Q: Here are the two sequences. The target is nucleotide binding protein PINc from Cyanobacteriota, possibly one domain of it: MRVVIDVNVWVSGLLWGGLPGQILSLARNKRITSYISAELLLELKTTLQRDKFRQRLQERNYSVDSLLAIVQAISEIVQISEIAIPALRDPADAKIMATAITAHAECLITGDQDLLILQEFQGFSILTPTQMLDNYFPS
The binder is a nanobody, and this is the first parent sequence: QVQLVESGGGLVQPGRSLRLSCAASGYRGGFVIMAWYRQAPGKQRELVASIPLGLLTTYADSVKGRFTISRDNGKNTVYLQMNSLKPEDTAVYYCNVDDDGYWGQGTQVTVSS

The two are predicted to dock like this:
């Protein structure tokens, strides 16, 4: 199963685990194939560098670079080009949509309501972590 | 409901080895974070080692080079191999997975001549 994982789902899973973490563990165990672009990796790096995550990184004895290495180790890298998606309420979401299109994803996993409202796009579903697990890994 | 079962503690002489294990269950996709903590009497609980996704290992400075954390593929089981044990390693050792709210009951390790 070919998937793209939103940056905030990566952050939640890496730092706290839980339902987002179960998605990451499925990718680690090759039960799903995670695709990520250099642009999403940069957004993930920038997000993990925010002050609000500093204490959690210290508690876990993590560095940002070590977490990015984990993400790259369990994901396939894709090259994206700039695309216009008029249906997007937030143009900043174009890069995750481009990643999903380029990867021929079956699912985009996100908590972003601006994406979730689309429900699907160009042959991929847009789901929360809960919805993805319930639909494809019910038990 | 996450369940954790720790084992492998005991009383040993300095310089000897012990192997701790913790079996975790309750998640459909498995766990990202698997870690060992320890708490000695009168001290705060401290991180000993962690192995997120089996792809990164971290160790407290006091155990580096002596302890090895590992995970078993598919069993959701984390291990701590403790070599060259010292009296200072005496503590209750706790397994922890994912969020800080999931802890085992602990296993006692006592290093004494």
């Amino acid at each position: 199963m070919r998937v793209v994982i939103d940056v905030n789902v990566w952050v939640s899973g890496l730092l706290w685990g839980g339902l987002p973490g179960q998605i990451l563990s499925l990718a680690r165990n090759k039960r799903i194939t995670s695709y990520i672009s250099a642009e999403l990796l940069l957004e993930l790096k920038t997000t993990l560098q925010r002050d609000k995550f500093r204490q959690r990184l210290q508690e876990r004895n993590y560095s940002v670079d070590s977490l990015l290495a984990i993400v790259q180790a369990i994901s396939e890298i894709v090259q994206i080009s700039e695309i216009a998606i008029p249906a997007l309420r937030d143009p900043a979401d174009a890069k995750i949509m481009a990643t999903a299109i380029t990867a021929h994803a079956e699912c985009l996993i996100t908590g972003d309501q601006d994406l979730l409202i689309l429900q699907e796009f160009q042959g991929f579903s847009i789901l929360t972590p809960t919805q993805m697990l319930d639909n494809y890994f019910p038990s | 409901q996450v369940q954790l079962v720790e084992s492998g503690g005991g009383l040993v002489q300095p310089g000897r080895s012990l192997r701790l294990s913790c079996a975790a269950s309750g998640y459909r996709g498995g766990f990202v974070i698997m870690a060992w903590y320890r708490q000695a009497p009168g001290k705060q609980r401290e991180l000993v080692a962690s192995i997120p996704l089996g792809l990164l290992t971290t160790y407290a400075d006091s155990v580096k080079g002596r302890f090895t954390i590992s995970r078993d593929n598919g069993k959701n089981t984390v291990y701590l191999q403790m070599n060259s044990l010292k009296p200072e390693d005496t503590a209750v050792y706790y397994c922890n997975v994912d969020d800080d709210g999931y802890w085992g009951q602990g296993t006692q390790v006592t290093v004494s001549s």
Where does the one sit on the other?

A: Mainly on target helices, around W16, G21 to R28, R60 and S66 to I70, with nearby loops at G17, G18, N61 and Y62 and the chain's end near P138. It is a largely greasy surface dotted with arginines. All three binder loops (CDRs) take part. Each chain is numbered straight through from its first residue, not by an antibody scheme. Everything said here about structure or binding comes out of a model; none of it has been measured. The parent sequence is always the best design so far, and a design replaces it only by being predicted to do better.

Q: I'm thinking about R28N + F31Y + P52T + D99A for the binder. In CDR1, R28 forms a salt bridge with the target's D134 and lies against L133, P138 and S139, while F31 only grazes S25. In CDR2, P52 rests on Y62 and I70. In CDR3, D99 bonds backbone to backbone with W16. Worth it?

A: Probably not; binding is predicted to fall a long way, and the parent sequence stays. The model finds no placement it trusts, so there are no new contacts to read. One possible cost is charge, since neutral N28 can't keep the salt bridge with D134, but four replacements at once leave the blame open.

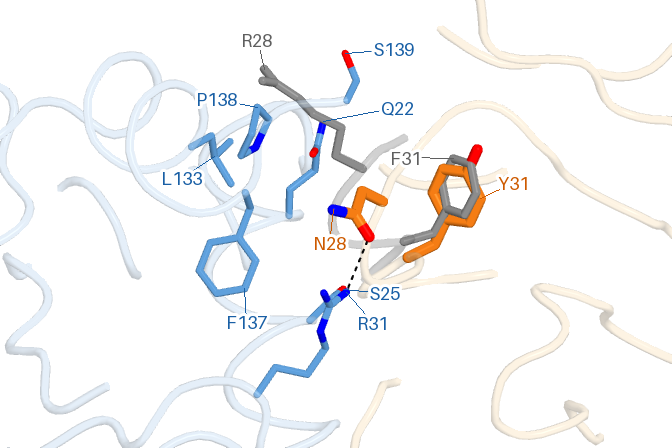
Close-up of R28N and F31Y, with old binder side chains in gray, new ones in orange, and target residues including S25, L133 and P138 in blue. Throughout, dashed lines are the polar contacts of just the one model drawn; the description keeps to bonds found in a majority of the models.

Q: Will G29F + V32W let the binder engage the target more strongly? Both are in CDR1. G29 uses its backbone to hydrogen-bond the target's Q22 and S25, and V32 sits against G21 and L24.

A: No, less strongly, by the prediction, so the parent sequence is unchanged. Yet the new side chains find plenty to cover: F29 meets Q22, L26, L133 and F137, and W32 spans L14, G21, L24, I70 and I74. The backbone bonds from position 29 disappear, as does one from the binder's R28 to Q22. Perhaps the added greasy contact doesn't repay those losses.

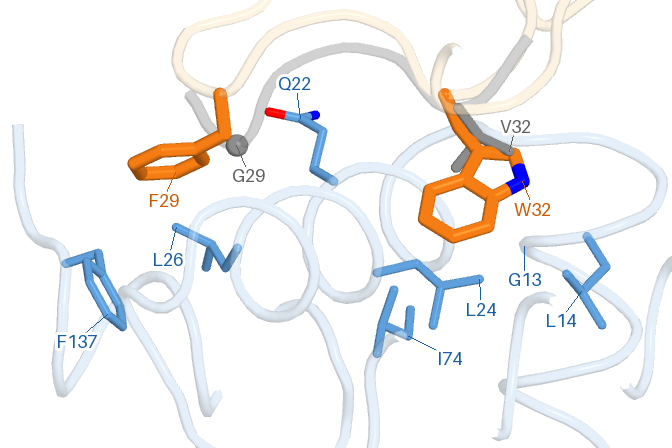
Close-up of V32W and G29F beside the target's L14, L24, L26, I74 and F137.

Q: Could you check whether S50Q + G54A gives the target a stronger partner than the parent sequence? Both positions are in CDR2 and do little: S50 brushes the target's R60 and Y62, and G54 brushes R28.

A: No, a much weaker one is predicted, and the parent sequence stands. No reliable pose comes back. The old contacts were so slight that they don't explain the size of the drop.

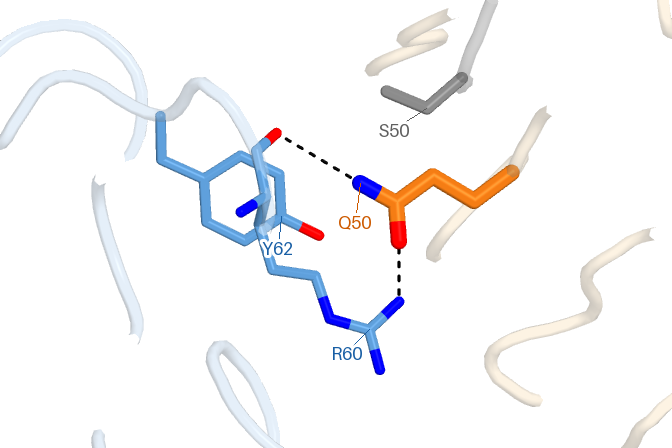
Close-up of S50Q beside the target's R60 and Y62.

Q: Does G30R + F31I + N96Y + D99L leave binding intact? G30 and F31, in CDR1, have only faint contact around the target's S25. In CDR3, N96 hydrogen-bonds R60, and D99 has its backbone bond with W16.

A: No, it is predicted to impair binding severely, so this design isn't carried forward. The model can't place it with confidence. R30 may be one problem, as it brings positive charge to a surface that has arginines of its own, but nothing separates it from the other three replacements.

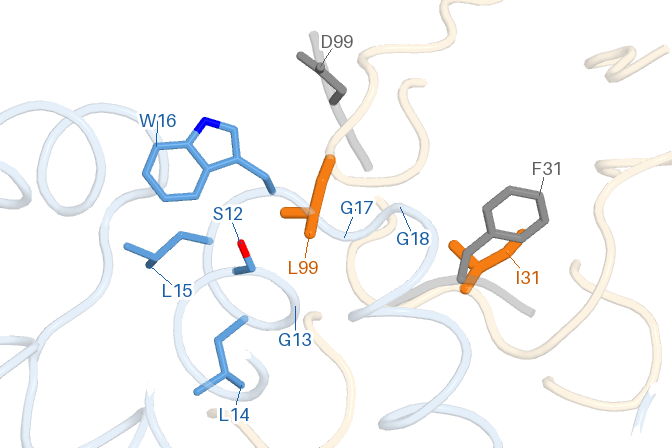
Close-up of D99L and F31I, laid onto the earlier design's pose, near the target's L14, L15, W16 and G17.

Q: After G29F + P52L, is the binder predicted to bind the target more or less avidly? G29 still has its backbone bonds to the target's Q22 and S25, and P52 in CDR2 still rests on Y62 and I70.

A: More avidly, the model suggests, and this design becomes the parent sequence. F29 keeps both backbone bonds and also covers Q22, L26, L133 and F137. L52 touches Y62 but no longer I70. The binder's R28 loses its salt bridge with D134, so that contact doesn't look indispensable. An aromatic ring plausibly suits the greasy patch under position 29, though the pair was only judged together.

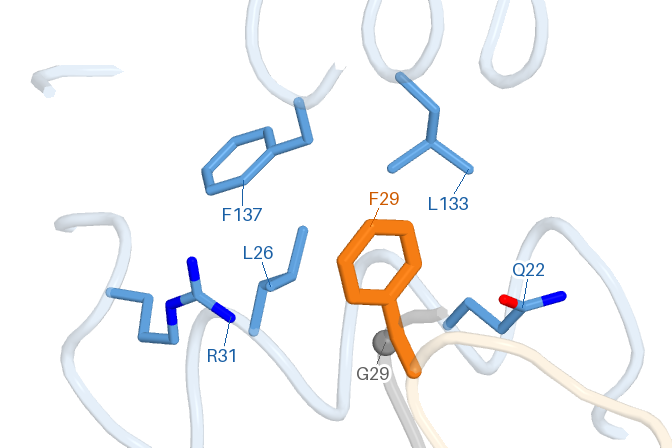
Close-up of G29F beside the target's Q22, L26, L133 and F137.

Q: Assume L53V + L56F + Y59N + D98I were introduced into the new parent sequence. Is binding predicted to drop? In CDR2, L53 covers the target's L24 and R28, L56 covers Y62, S66 and I70, and Y59 has slight contact with N61. In CDR3, D98 lies on G17 and its side chain hydrogen-bonds the backbone of G18.

A: Yes, predicted to drop sharply, so the parent sequence holds. No dependable pose emerges. I98 can't make the hydrogen bond that D98 makes to G18, which may be part of the cost; the other three replacements can't be ruled out.

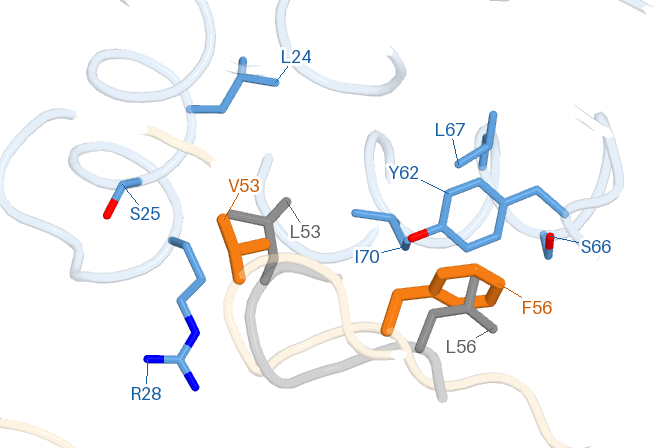
Close-up of L56F and L53V beside the target's L24, R28, Y62, S66 and I70.

Q: Now V32W + S50Q + G54A + L55G, on the parent sequence with F29 and L52. V32 touches the target's G21, S50 and G54 have only passing contacts, and L55 in CDR2 sits against R28 and I70. Worth it?

A: Probably, yes. A gain in binding is predicted, and this design is the next parent sequence. W32 covers L14, G21, L24, S25 and I70. Q50 hydrogen-bonds R60, including its backbone, and Y62. A54 meets I70, while G55 has no lasting contact. The longer, polar Q50 plausibly suits R60 and Y62. Still, S50Q + G54A did badly on the first parent sequence, so the surroundings matter.

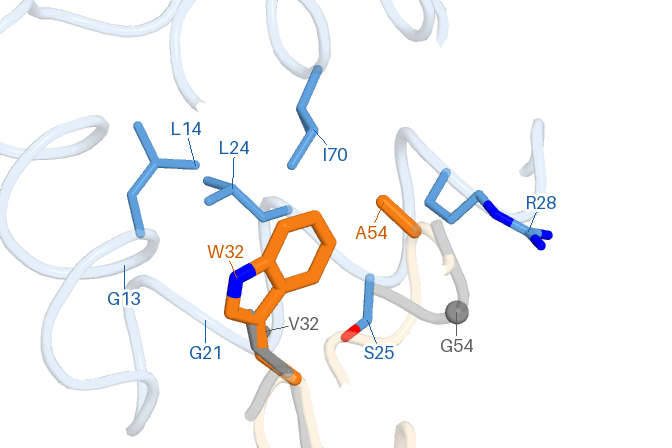
Close-up of V32W and G54A beside the target's L14, G21, L24 and I70.

Q: Will W32F + D98V let the binder engage the target more strongly? W32 has the broad contacts just described, and D98 still lies on the target's G17 and bonds the backbone of G18.

A: No, far less strongly, by the prediction; W32 and D98 stay. The model offers no pose to rely on. V98, like I98 before it, has no polar group to replace the bond to G18, a likely but unproven part of the loss.

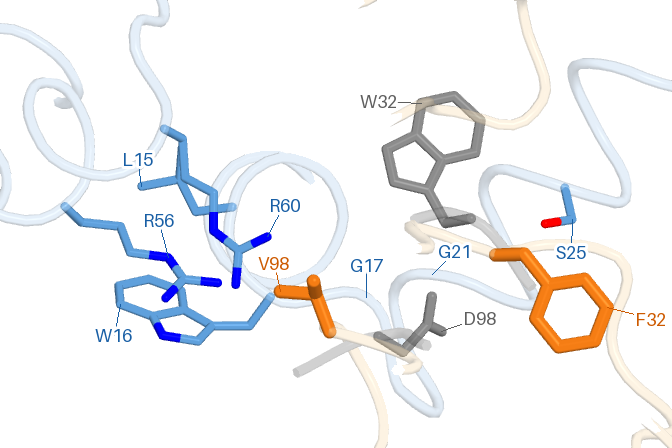
Close-up of W32F and D98V, laid onto the earlier design's pose, near the target's W16, G17, G21 and S25.

Q: Does Y27T + L53W give the target a stronger partner than the parent sequence? Y27 in CDR1 lies against the target's G18 and Q22, and L53 covers S25 and R28.

A: No, a much weaker one is predicted, so the parent sequence remains. This time the contacts can be read: T27 has only a light touch on Q22, and W53 shifts to R28 and N29, leaving S25. Tryptophan may simply be too large for leucine's place, though Y27T could share the blame.

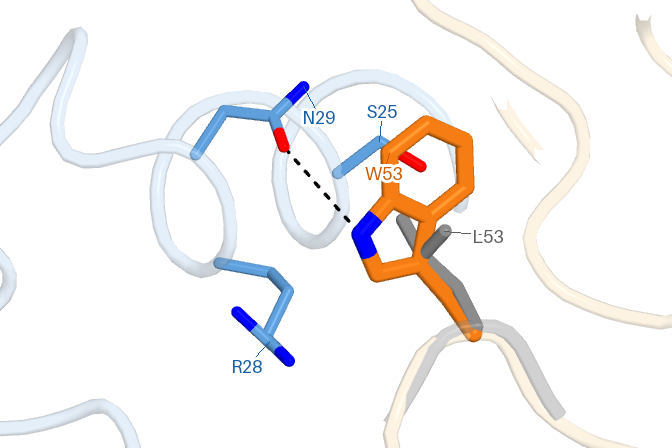
Close-up of L53W beside the target's S25, R28 and N29.

Q: Does F29I + G30R + I33M + Y59N leave binding intact? F29 covers the target's Q22, L26, L133 and F137, G30 grazes Q22, I33 in CDR1 sits on W16, and Y59's backbone hydrogen-bonds N61.

A: No, binding is predicted to be badly impaired, and nothing is carried forward. The predicted placement is too uncertain to interpret. I29 is greasy but lacks the aromatic ring, which may matter there. R30 turns up in a failing group for the second time, again with company.

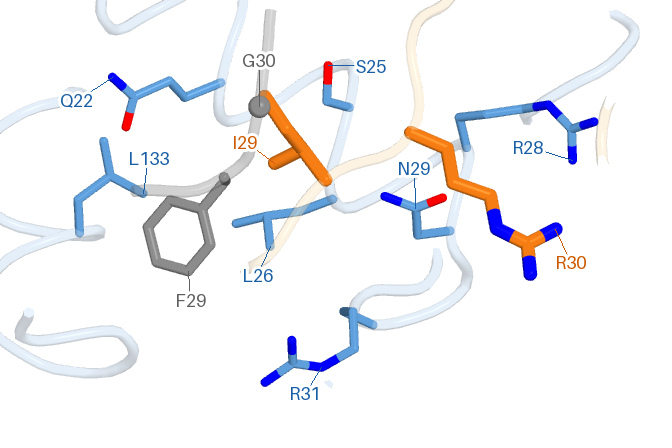
Close-up of F29I and G30R near the target's Q22, L26, R28 and L133.

Q: After F31R + T58P, is the binder predicted to bind the target more or less avidly? F31 only skims the target's S25. T58 in CDR2 touches N61, and its side chain hydrogen-bonds the backbone of R60.

A: Much less avidly, it's predicted, so the parent sequence is kept. There is no trustworthy pose. P58 lacks the hydroxyl that T58 has for bonding R60, a plausible cost, but F31R isn't cleared either.

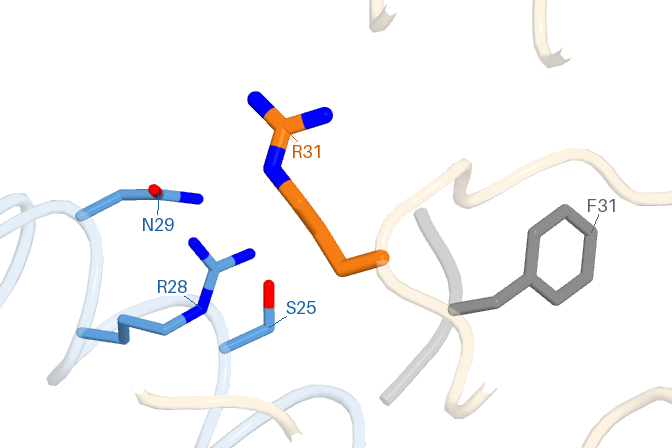
Close-up of F31R near the target's S25, R28 and N29.

Q: Assume Y27S + D99Y were introduced. Is binding predicted to drop? Y27 rests on the target's G18 and Q22. D99 now touches W16 and forms salt bridges with R56 and R60.

A: No, it's predicted to rise, and this design takes over as the parent sequence. S27 has no lasting contact. Y99 covers L14, L15, W16, G17 and R60, and its side chain hydrogen-bonds Y62 and the backbone of L14. Tyrosine is both aromatic and polar, which plausibly suits this mixed surface better than a small acid. How much S27 contributes is unknown.

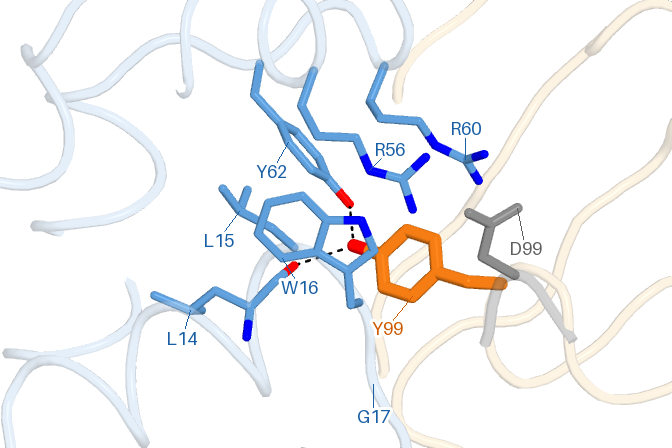
Close-up of D99Y beside the target's L14, W16, R56, R60 and Y62.

Q: I'm thinking about F29N + Q50Y. F29 keeps its greasy contacts and adds a backbone bond to the target's N29, while Q50 holds R60 and Y62 by contact and hydrogen bonds. Worth it?

A: Probably not; binding is predicted to fall steeply, and F29 and Q50 remain. No firm pose results. N29 in the binder is small and polar, a poor match for L26, L133 and F137, though Q50Y may also contribute.

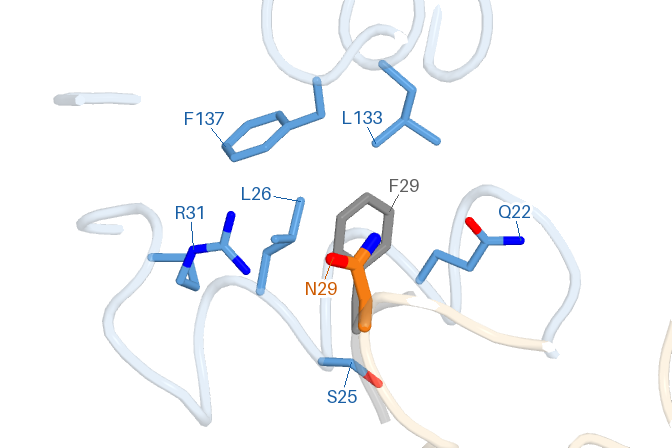
Close-up of F29N, laid onto the earlier design's pose, near the target's Q22, L26, L133 and F137.

Q: Will F31E + Y99E let the binder engage the target more strongly? F31 still has little more than a glancing contact with S25, and Y99 has its wide contacts from L14 to G17, plus R60 and Y62.

A: No, much less strongly, by the prediction; the parent sequence stands. E31 does no more than F31 did. E99 forms salt bridges with R56 and R60 but loses tyrosine's other contacts, and D98's bond to G18 goes too. Pairing charges probably doesn't make up for the lost aromatic cover.

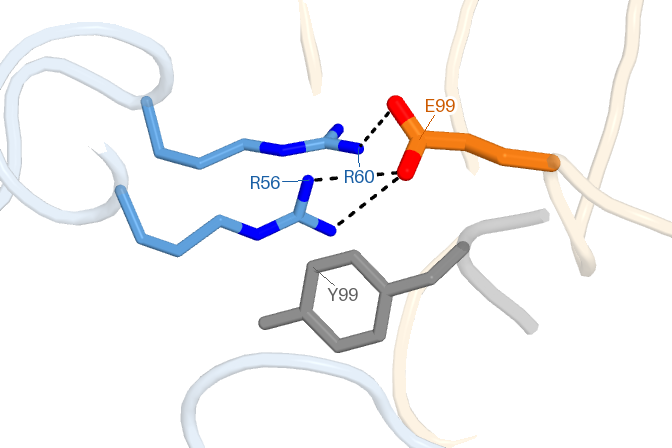
Close-up of Y99E beside the target's R56 and R60, with the old binder laid onto the new pose.

Q: Does R28G + F31V + W32A + L53V give a stronger partner than the parent sequence? R28's side chain hydrogen-bonds the backbone of the target's F137. F31 skims S25, W32 covers G21, L24, I70 and I74, and L53 covers S25 and R28.

A: No, a far weaker one is predicted, so all four old residues stay. The model can't settle the complex. A32 is too small to cover what W32 covers, a likely contributor among four.

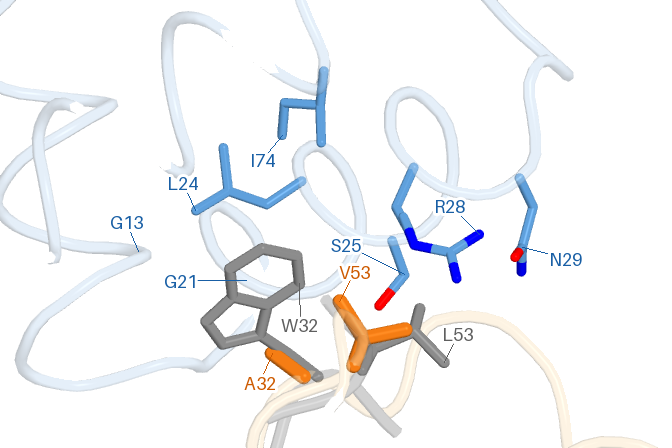
Close-up of W32A and L53V, laid onto the earlier design's pose, near the target's L24, S25, R28 and I74.

Q: Does Q50S + L52I + L53I + Y99D leave binding intact? Q50 and Y99 have the contacts already described, L52 only brushes the target's Y62 and I70, and L53 covers S25 and R28.

A: No, it is predicted to impair binding heavily, and the parent sequence is unchanged. S50 just grazes R60, I52 does what L52 did, and I53 keeps R28 but not S25. D99 regains salt bridges with R56 and R60. Backbone bonds from F29, G30 and W32 vanish. Serine is probably too short to do Q50's job, but the loss can't be pinned on one replacement.

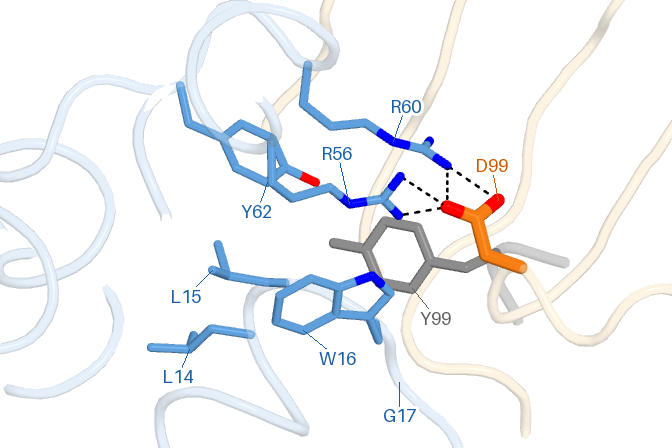
Close-up of Y99D beside the target's L14, W16, R56, R60 and Y62.

Q: So which design is the best overall?

A: The one that brought in Y27S + D99Y, on top of G29F, P52L, V32W, S50Q, G54A and L55G. It is predicted to bind far better than the starting nanobody, with an interface the model is confident in. Its sequence: QVQLVESGGGLVQPGRSLRLSCAASGSRFGFWIMAWYRQAPGKQRELVAQILLAGLTTYADSVKGRFTISRDNGKNTVYLQMNSLKPEDTAVYYCNVDYDGYWGQGTQVTVSS

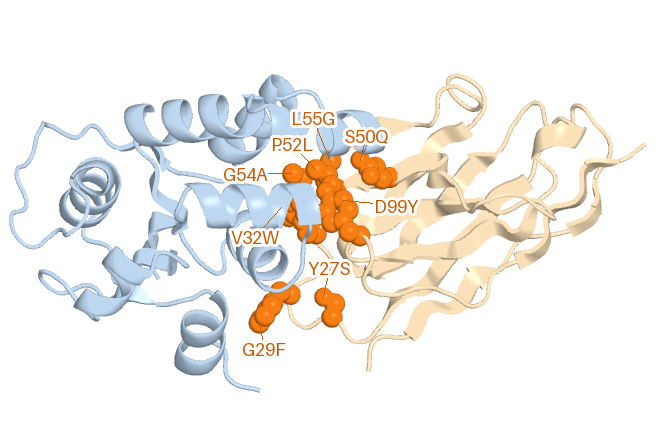
The whole final complex, with the target in pale blue, the binder in pale orange, and side chains that differ from the start as orange spheres.

Q: What does this target want from a binder, then?

A: The predictions favor broad aromatic side chains over its greasy patches, with polar ones placed between them. In CDR1, that means phenylalanine at 29, facing L26, L133 and F137, and tryptophan at 32, facing G21, L24, I70 and I74. In CDR2, leucines at 53 and 56 cover S25, R28, Y62, S66 and I70, while Q50 and T58 hydrogen-bond around R60. In CDR3, D98 bonds G18, and tyrosine at 99 does more than an acid that only pairs with R56 and R60.

What to avoid is less certain, because every design changed at least two positions. Isoleucine or asparagine at 29, phenylalanine or alanine at 32, valine, isoleucine or tryptophan at 53, and valine or isoleucine at 98 appear only in designs predicted to be much worse. So do arginine at 30 and every replacement of F31, although F31 hardly meets the target and the contacts don't say why. Context counts as well: G29F, V32W, S50Q and G54A each sit in a losing design and later in a winning one. A replacement that fails in one parent sequence may deserve another look in a different one.